# A nanobody against an HPt domain-containing protein

The starting design was a 119-residue nanobody (VHH) that sat against a mostly helical surface of its target, an HPt domain-containing protein from Bacteriovoracales.

Target sequence, possibly one domain of the full protein: MEKSLNSHIQKLLPKFKESKKTEINYLLPKIATMQENELRQVLHKMAGSFSCYNFLKIGASLKAFEVDQDLDSKRHLVKKTLEEVLTEL

Starting nanobody: EVQLVESGGGVVQPGGSLRLSCAASGFTFSRYILYWYRQAAGIERELIASIDPKDSTYYVDSVKGRFTISRDNSENTMYLQMNSLRAEDTGLYYCATVVISSESVRWVWGQGTLVTVSS

All structures here were predicted, and every verdict on binding was computed from them rather than measured. Numbering runs sequentially along each chain, with no antibody scheme, and residues belong to the binder unless marked as the target's.

CDR3 supplied much of the starting interface through the nonpolar side chains of V98, I100, V105 and W107, which together covered target K57, A60, A64, F65 and K74. The backbone of S102 added a hydrogen bond to target H76. In CDR1, R31 reached target Q69, I33 lay against target K63 and V67, and Y35 rested on target A60. P53 of CDR2 also met target V67.

Each candidate was made from the working design, the best one so far, and compared with it.

## CDR1 and CDR2 beside the contact surface

The first candidate carried L34→M, at a CDR1 position with no lasting target contact. In this mutant, predicted binding was preserved, and the working design stayed as it was. Methionine made no stable contact either, so the exchange probably mattered little to the interface.

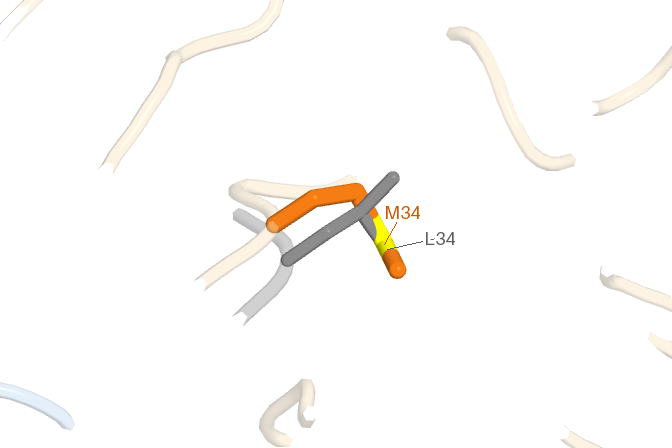
L34→M is shown with the old side chain in gray and the new in orange, and no target residue (blue in these close-ups) is near enough to appear. Here and below, any dashes link polar atoms that lie close in one sampled model; the text counts only contacts that most of the models share.

D55→G removed an acidic CDR2 side chain that had no regular partner on the target. Were the binder to take it on, the prediction was for essentially no change in binding. Glycine likewise found no partner, and the candidate was set aside.

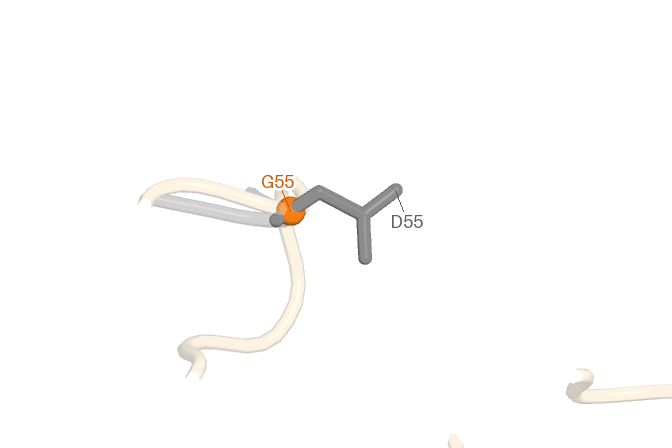
D55→G is shown with no target residue in drawing range.

## The surface around target A64

I100→R put a long, charged side chain where isoleucine had touched target A64, F65 and K74. The prediction flagged a possible large loss of affinity. The variant could not be placed reliably, so its contacts were unknown. A likely cause was the cost of burying a charge against alanine and phenylalanine, near an already positive lysine.

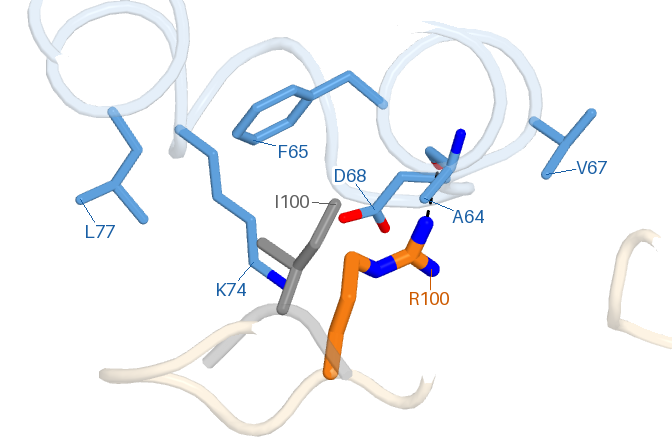
I100→R is shown among target A64, F65, V67, D68, K74 and L77.

I33→R replaced the CDR1 isoleucine lying against target K63 and V67. This variant was expected to bind more weakly than the working design, and its position on the target was uncertain. Arginine presumably suited neither the nonpolar valine nor the charge of the lysine.

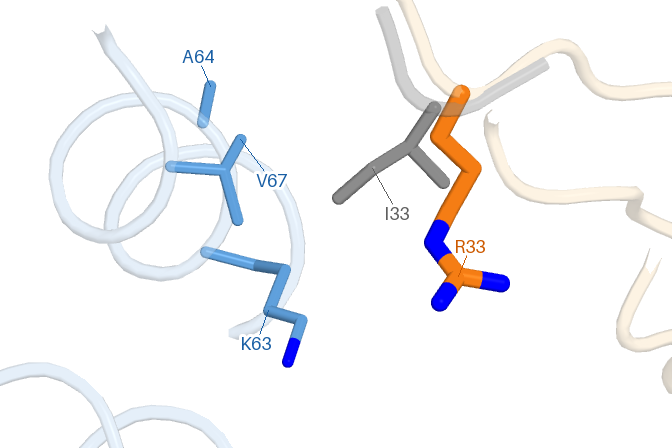
I33→R is shown beside target K63, A64 and V67.

V98→L added one carbon to the side chain resting on target A60 and A64. The mutant's predicted binding was diminished, and no dependable arrangement of the complex emerged. Alanines let a partner come very close to a helix, so there may have been too little room for leucine.

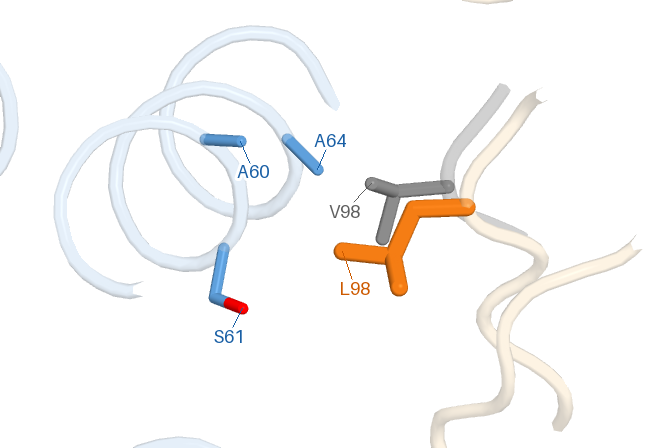
V98→L is shown facing target A60, S61 and A64.

One candidate combined I33→M, at the contact with target K63 and V67, and E103→G, at a CDR3 residue that only grazed target L77. Adopting both would, by the calculation, cost binding. With no trustworthy structure, the pair left open whether altered packing, a looser loop or both were responsible.

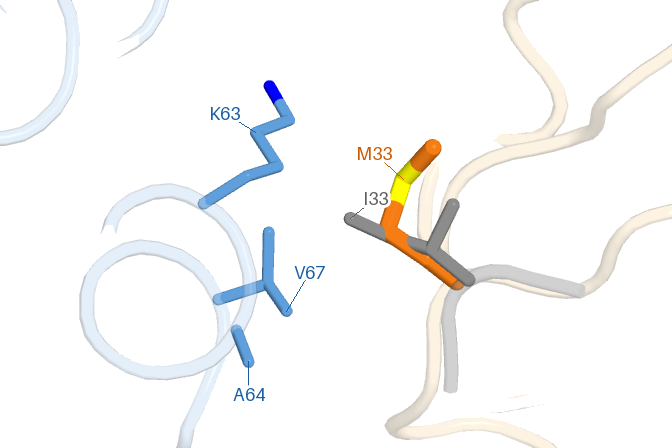
I33→M is shown with target K63, A64 and V67.

## The rim near target K74 and Q69

S101→W placed a large aromatic group where serine had brushed target K74 and L77. It registered as probably neutral for predicted affinity and was not kept. Tryptophan formed no persistent contact, although E103 gained a hydrogen bond to target H76. The added bulk apparently found no surface to cover.

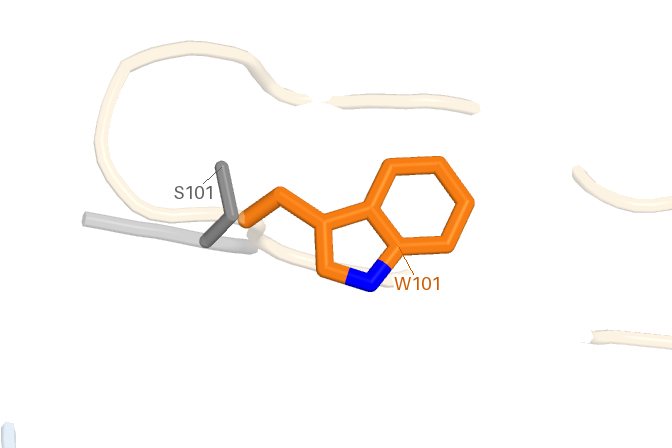
S101→W is shown with no target residue close enough to draw.

R31→F replaced the arginine that lay against target Q69 and hydrogen-bonded to it. The variant was expected to bind far more weakly than the working design, and its placement was unresolved. Phenylalanine cannot donate arginine's hydrogen bonds, and it was plausibly a poor match for the polar target loop of D68, Q69 and D70.

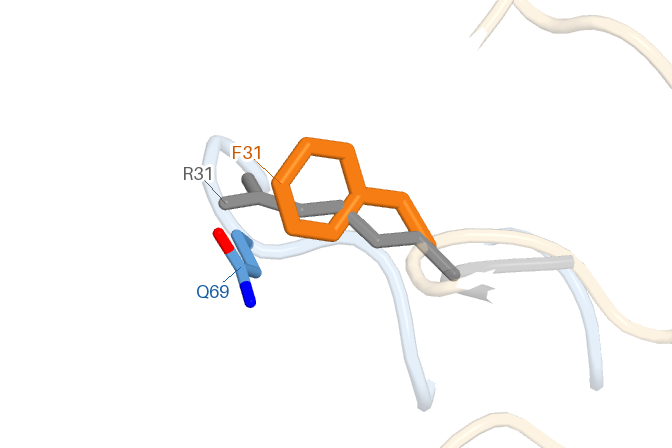
R31→F is shown next to target Q69.

## CDR3 over target A60, A64 and F65

V105→T exchanged a methyl group for a hydroxyl on the residue touching target F65. Modelled binding of this mutant was sharply diminished, with no reliable complex to inspect. Since threonine and valine are nearly the same shape, polarity beside the aromatic ring was a likelier cause than size.

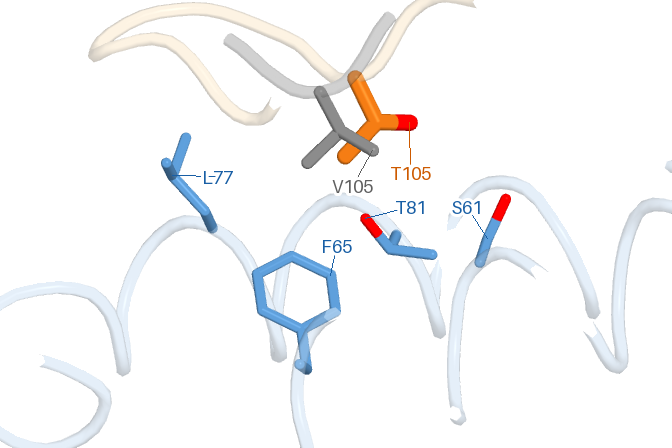
V105→T is shown with target S61, F65, L77 and T81.

I100→D and V105→L together changed both residues on target F65, the former also a contact for target A64 and K74. Had the binder taken on this pair, the computed result would have been a large loss of binding. The new contacts could not be established. Burying aspartate seemed costly, in keeping with the arginine result at position 100, but the leucine's share was not isolated.

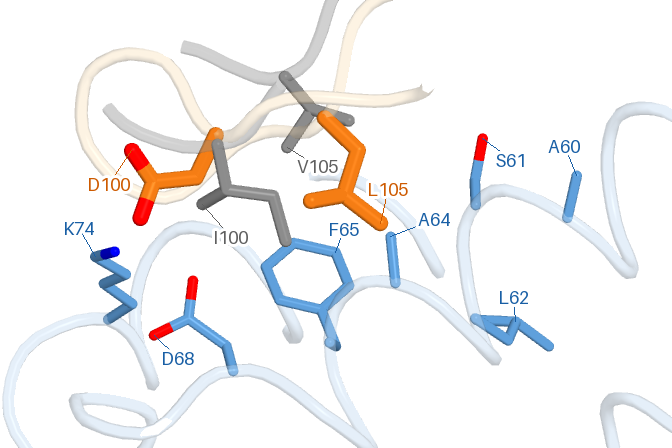
I100→D and V105→L are laid onto the earlier design's pose, near target residues including A64, F65 and K74.

V98→Y came with S102→T, altering the valine on target A60 and A64 and the serine whose backbone bonded to target H76. The pair was flagged for a possible steep drop in predicted affinity, and it had no well-defined position on the target. Crowding by tyrosine would fit the earlier leucine result, though threonine may have contributed.

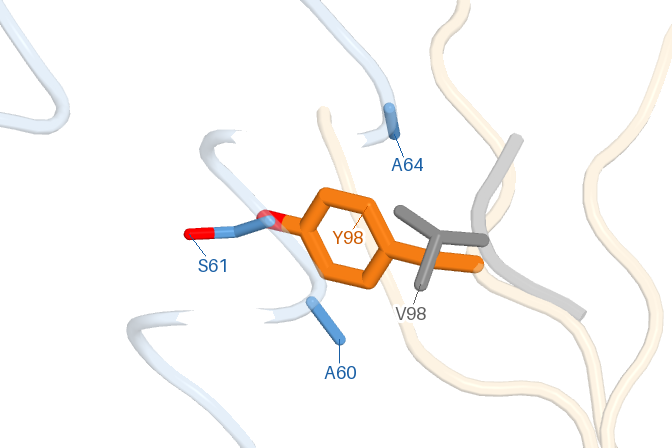
V98→Y is shown against target A60, S61 and A64.

## The flanks at target V67 and K57

P53→M replaced the CDR2 proline that touched target V67. The variant was expected to bind on par with the working design, which therefore remained the starting sequence. Methionine kept that contact, while I33 lost its own with target V67 and W109 gained one with target K57. These shifts may have roughly cancelled.

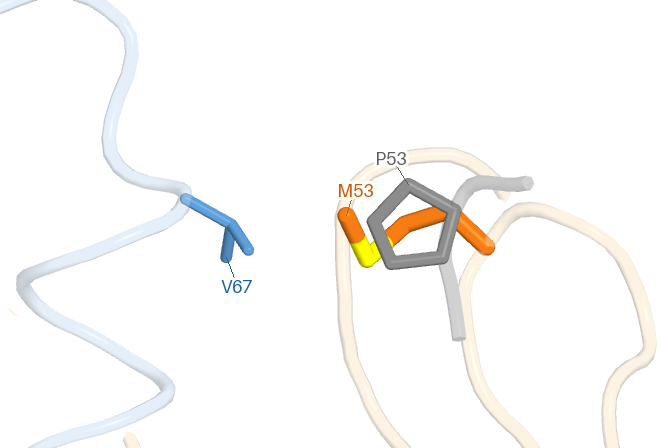
P53→M is shown beside target V67.

W107→F put a smaller aromatic ring in place of the tryptophan on target K57 and A60. The mutant's predicted binding was enhanced, and it became the working design. Phenylalanine held both contacts, and V98 now also reached target S61. However, R31 lost its hydrogen bond and packing with target Q69, and P53 lost contact with target V67. The smaller ring may have let CDR3 settle more snugly against the helix, outweighing those losses.

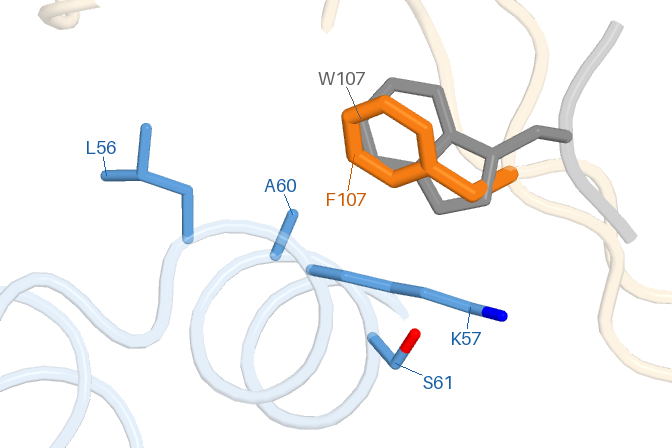
W107→F is shown with target L56, K57, A60 and S61.

## CDR3 between its contact residues

V99→Y enlarged a residue that lay between two contact positions but had no consistent contact itself. Taking it on was predicted to improve binding, and it joined F107 in the working design. Tyrosine did not steadily engage the target either, and a salt bridge between R31 and target D70 in the preceding model was lost. The contacts did not explain the gain.

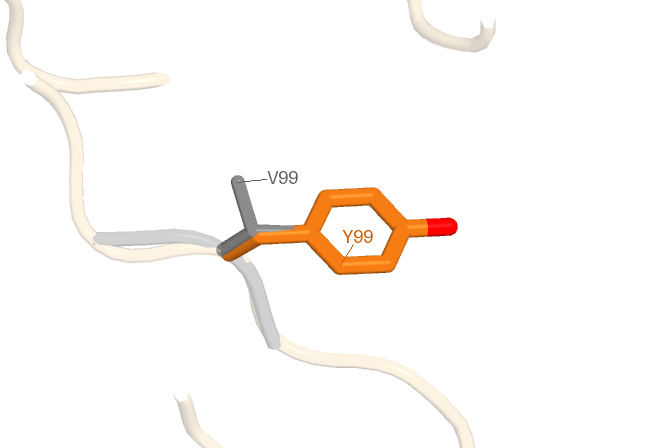
V99→Y is shown with no target residue near enough to include.

S104→Y introduced a ring where serine had skimmed target L77. The calculation marked it as probably making no difference to affinity, and serine stayed. Tyrosine met that leucine just as lightly. Elsewhere R31 regained the salt bridge to target D70 and W109 touched target K57, so extra contacts alone did not guarantee a better prediction.

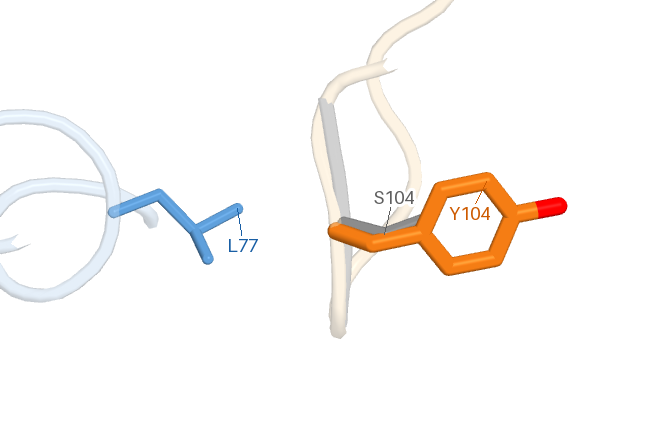
S104→Y is shown near target L77.

## The stretch from target K63 to H76

I33→L moved the branch point of the side chain spanning target K63 and V67. This variant was expected to bind less well than the working design and was dropped. Leucine retained target K63 but lost target V67, while framework E44 gained a hydrogen bond to target N54. As the two side chains are isomers, shape seemed to matter here beyond nonpolar character.

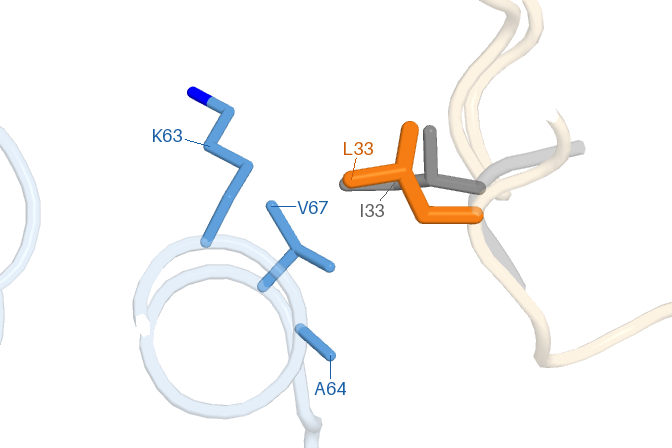
I33→L is shown with target K63, A64 and V67.

D55→G, still at a position without a stable contact, was paired with S102→R, at the backbone hydrogen bond to target H76. Computed binding of the double mutant was enhanced, and both substitutions were carried forward. Glycine gained no contact, and arginine kept the same backbone bond. The earlier neutral result for D55→G pointed toward arginine, perhaps through attraction to acidic target residues, but that test used a different background and no new contact accounted for the gain.

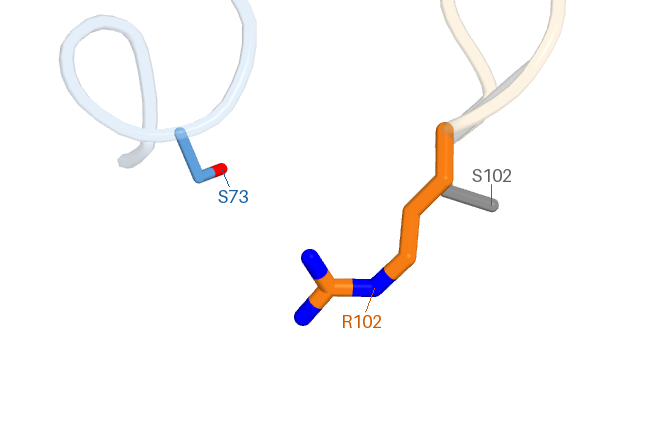
S102→R is shown beside target S73.

I33→M, now alone, put an unbranched side chain in place of the isoleucine on target K63 and V67. Were the binder to accept it, the predicted result would be a loss of binding, so isoleucine stayed. Like leucine, methionine held target K63 and lost target V67. P53 picked up a contact with that valine, apparently without compensating.

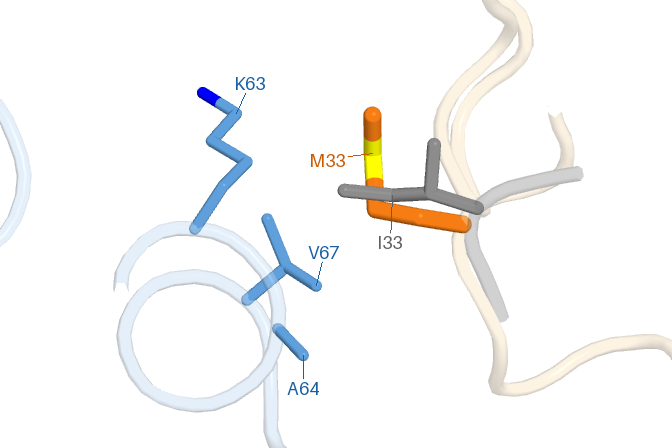
I33→M is shown facing target K63, A64 and V67.

## The whole interface

The best design overall carried D55→G, V99→Y, S102→R and W107→F, and it was predicted to bind far better than the start.

Final nanobody: EVQLVESGGGVVQPGGSLRLSCAASGFTFSRYILYWYRQAAGIERELIASIDPKGSTYYVDSVKGRFTISRDNSENTMYLQMNSLRAEDTGLYYCATVYISRESVRFVWGQGTLVTVSS

Its interface was modelled with moderate confidence. R31 again lay against target Q69 and hydrogen-bonded to it, and it also formed the salt bridge to target D70. Framework E46 sat close to target E2, a potentially unfavorable pairing of like charges.

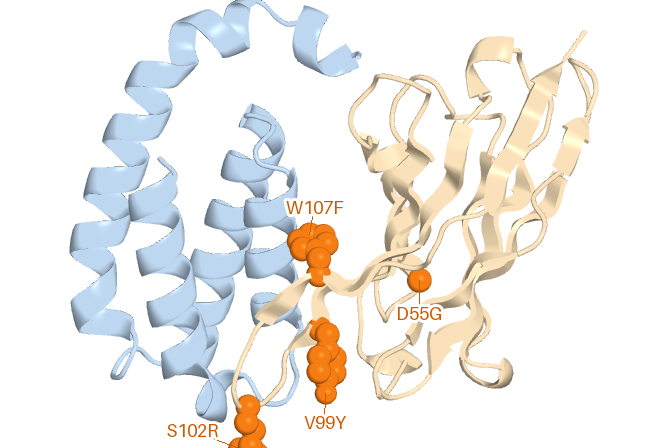
The final complex is shown with the target in pale blue, the binder in pale orange and the side chains that differ from the start as orange spheres.

For this target, the predictions favored closely fitted nonpolar side chains at the center: isoleucine at 33 across target K63 and V67, a small valine at 98 over target A60 and A64, and I100 and V105 against target F65. Phenylalanine was preferred to tryptophan at 107, where it shared target A60 with the untested Y35. At the rim, they favored arginine over phenylalanine at 31, and the backbone bond from position 102 to target H76 persisted. Y99 and the pairing of G55 with R102 were favored for reasons the contacts left unclear.

The predictions argued against charge at 33 or 100, a hydroxyl at 105, extra bulk at 98, and even conservative replacements for I33. Large rings at the peripheral positions 101 and 104 brought no predicted benefit.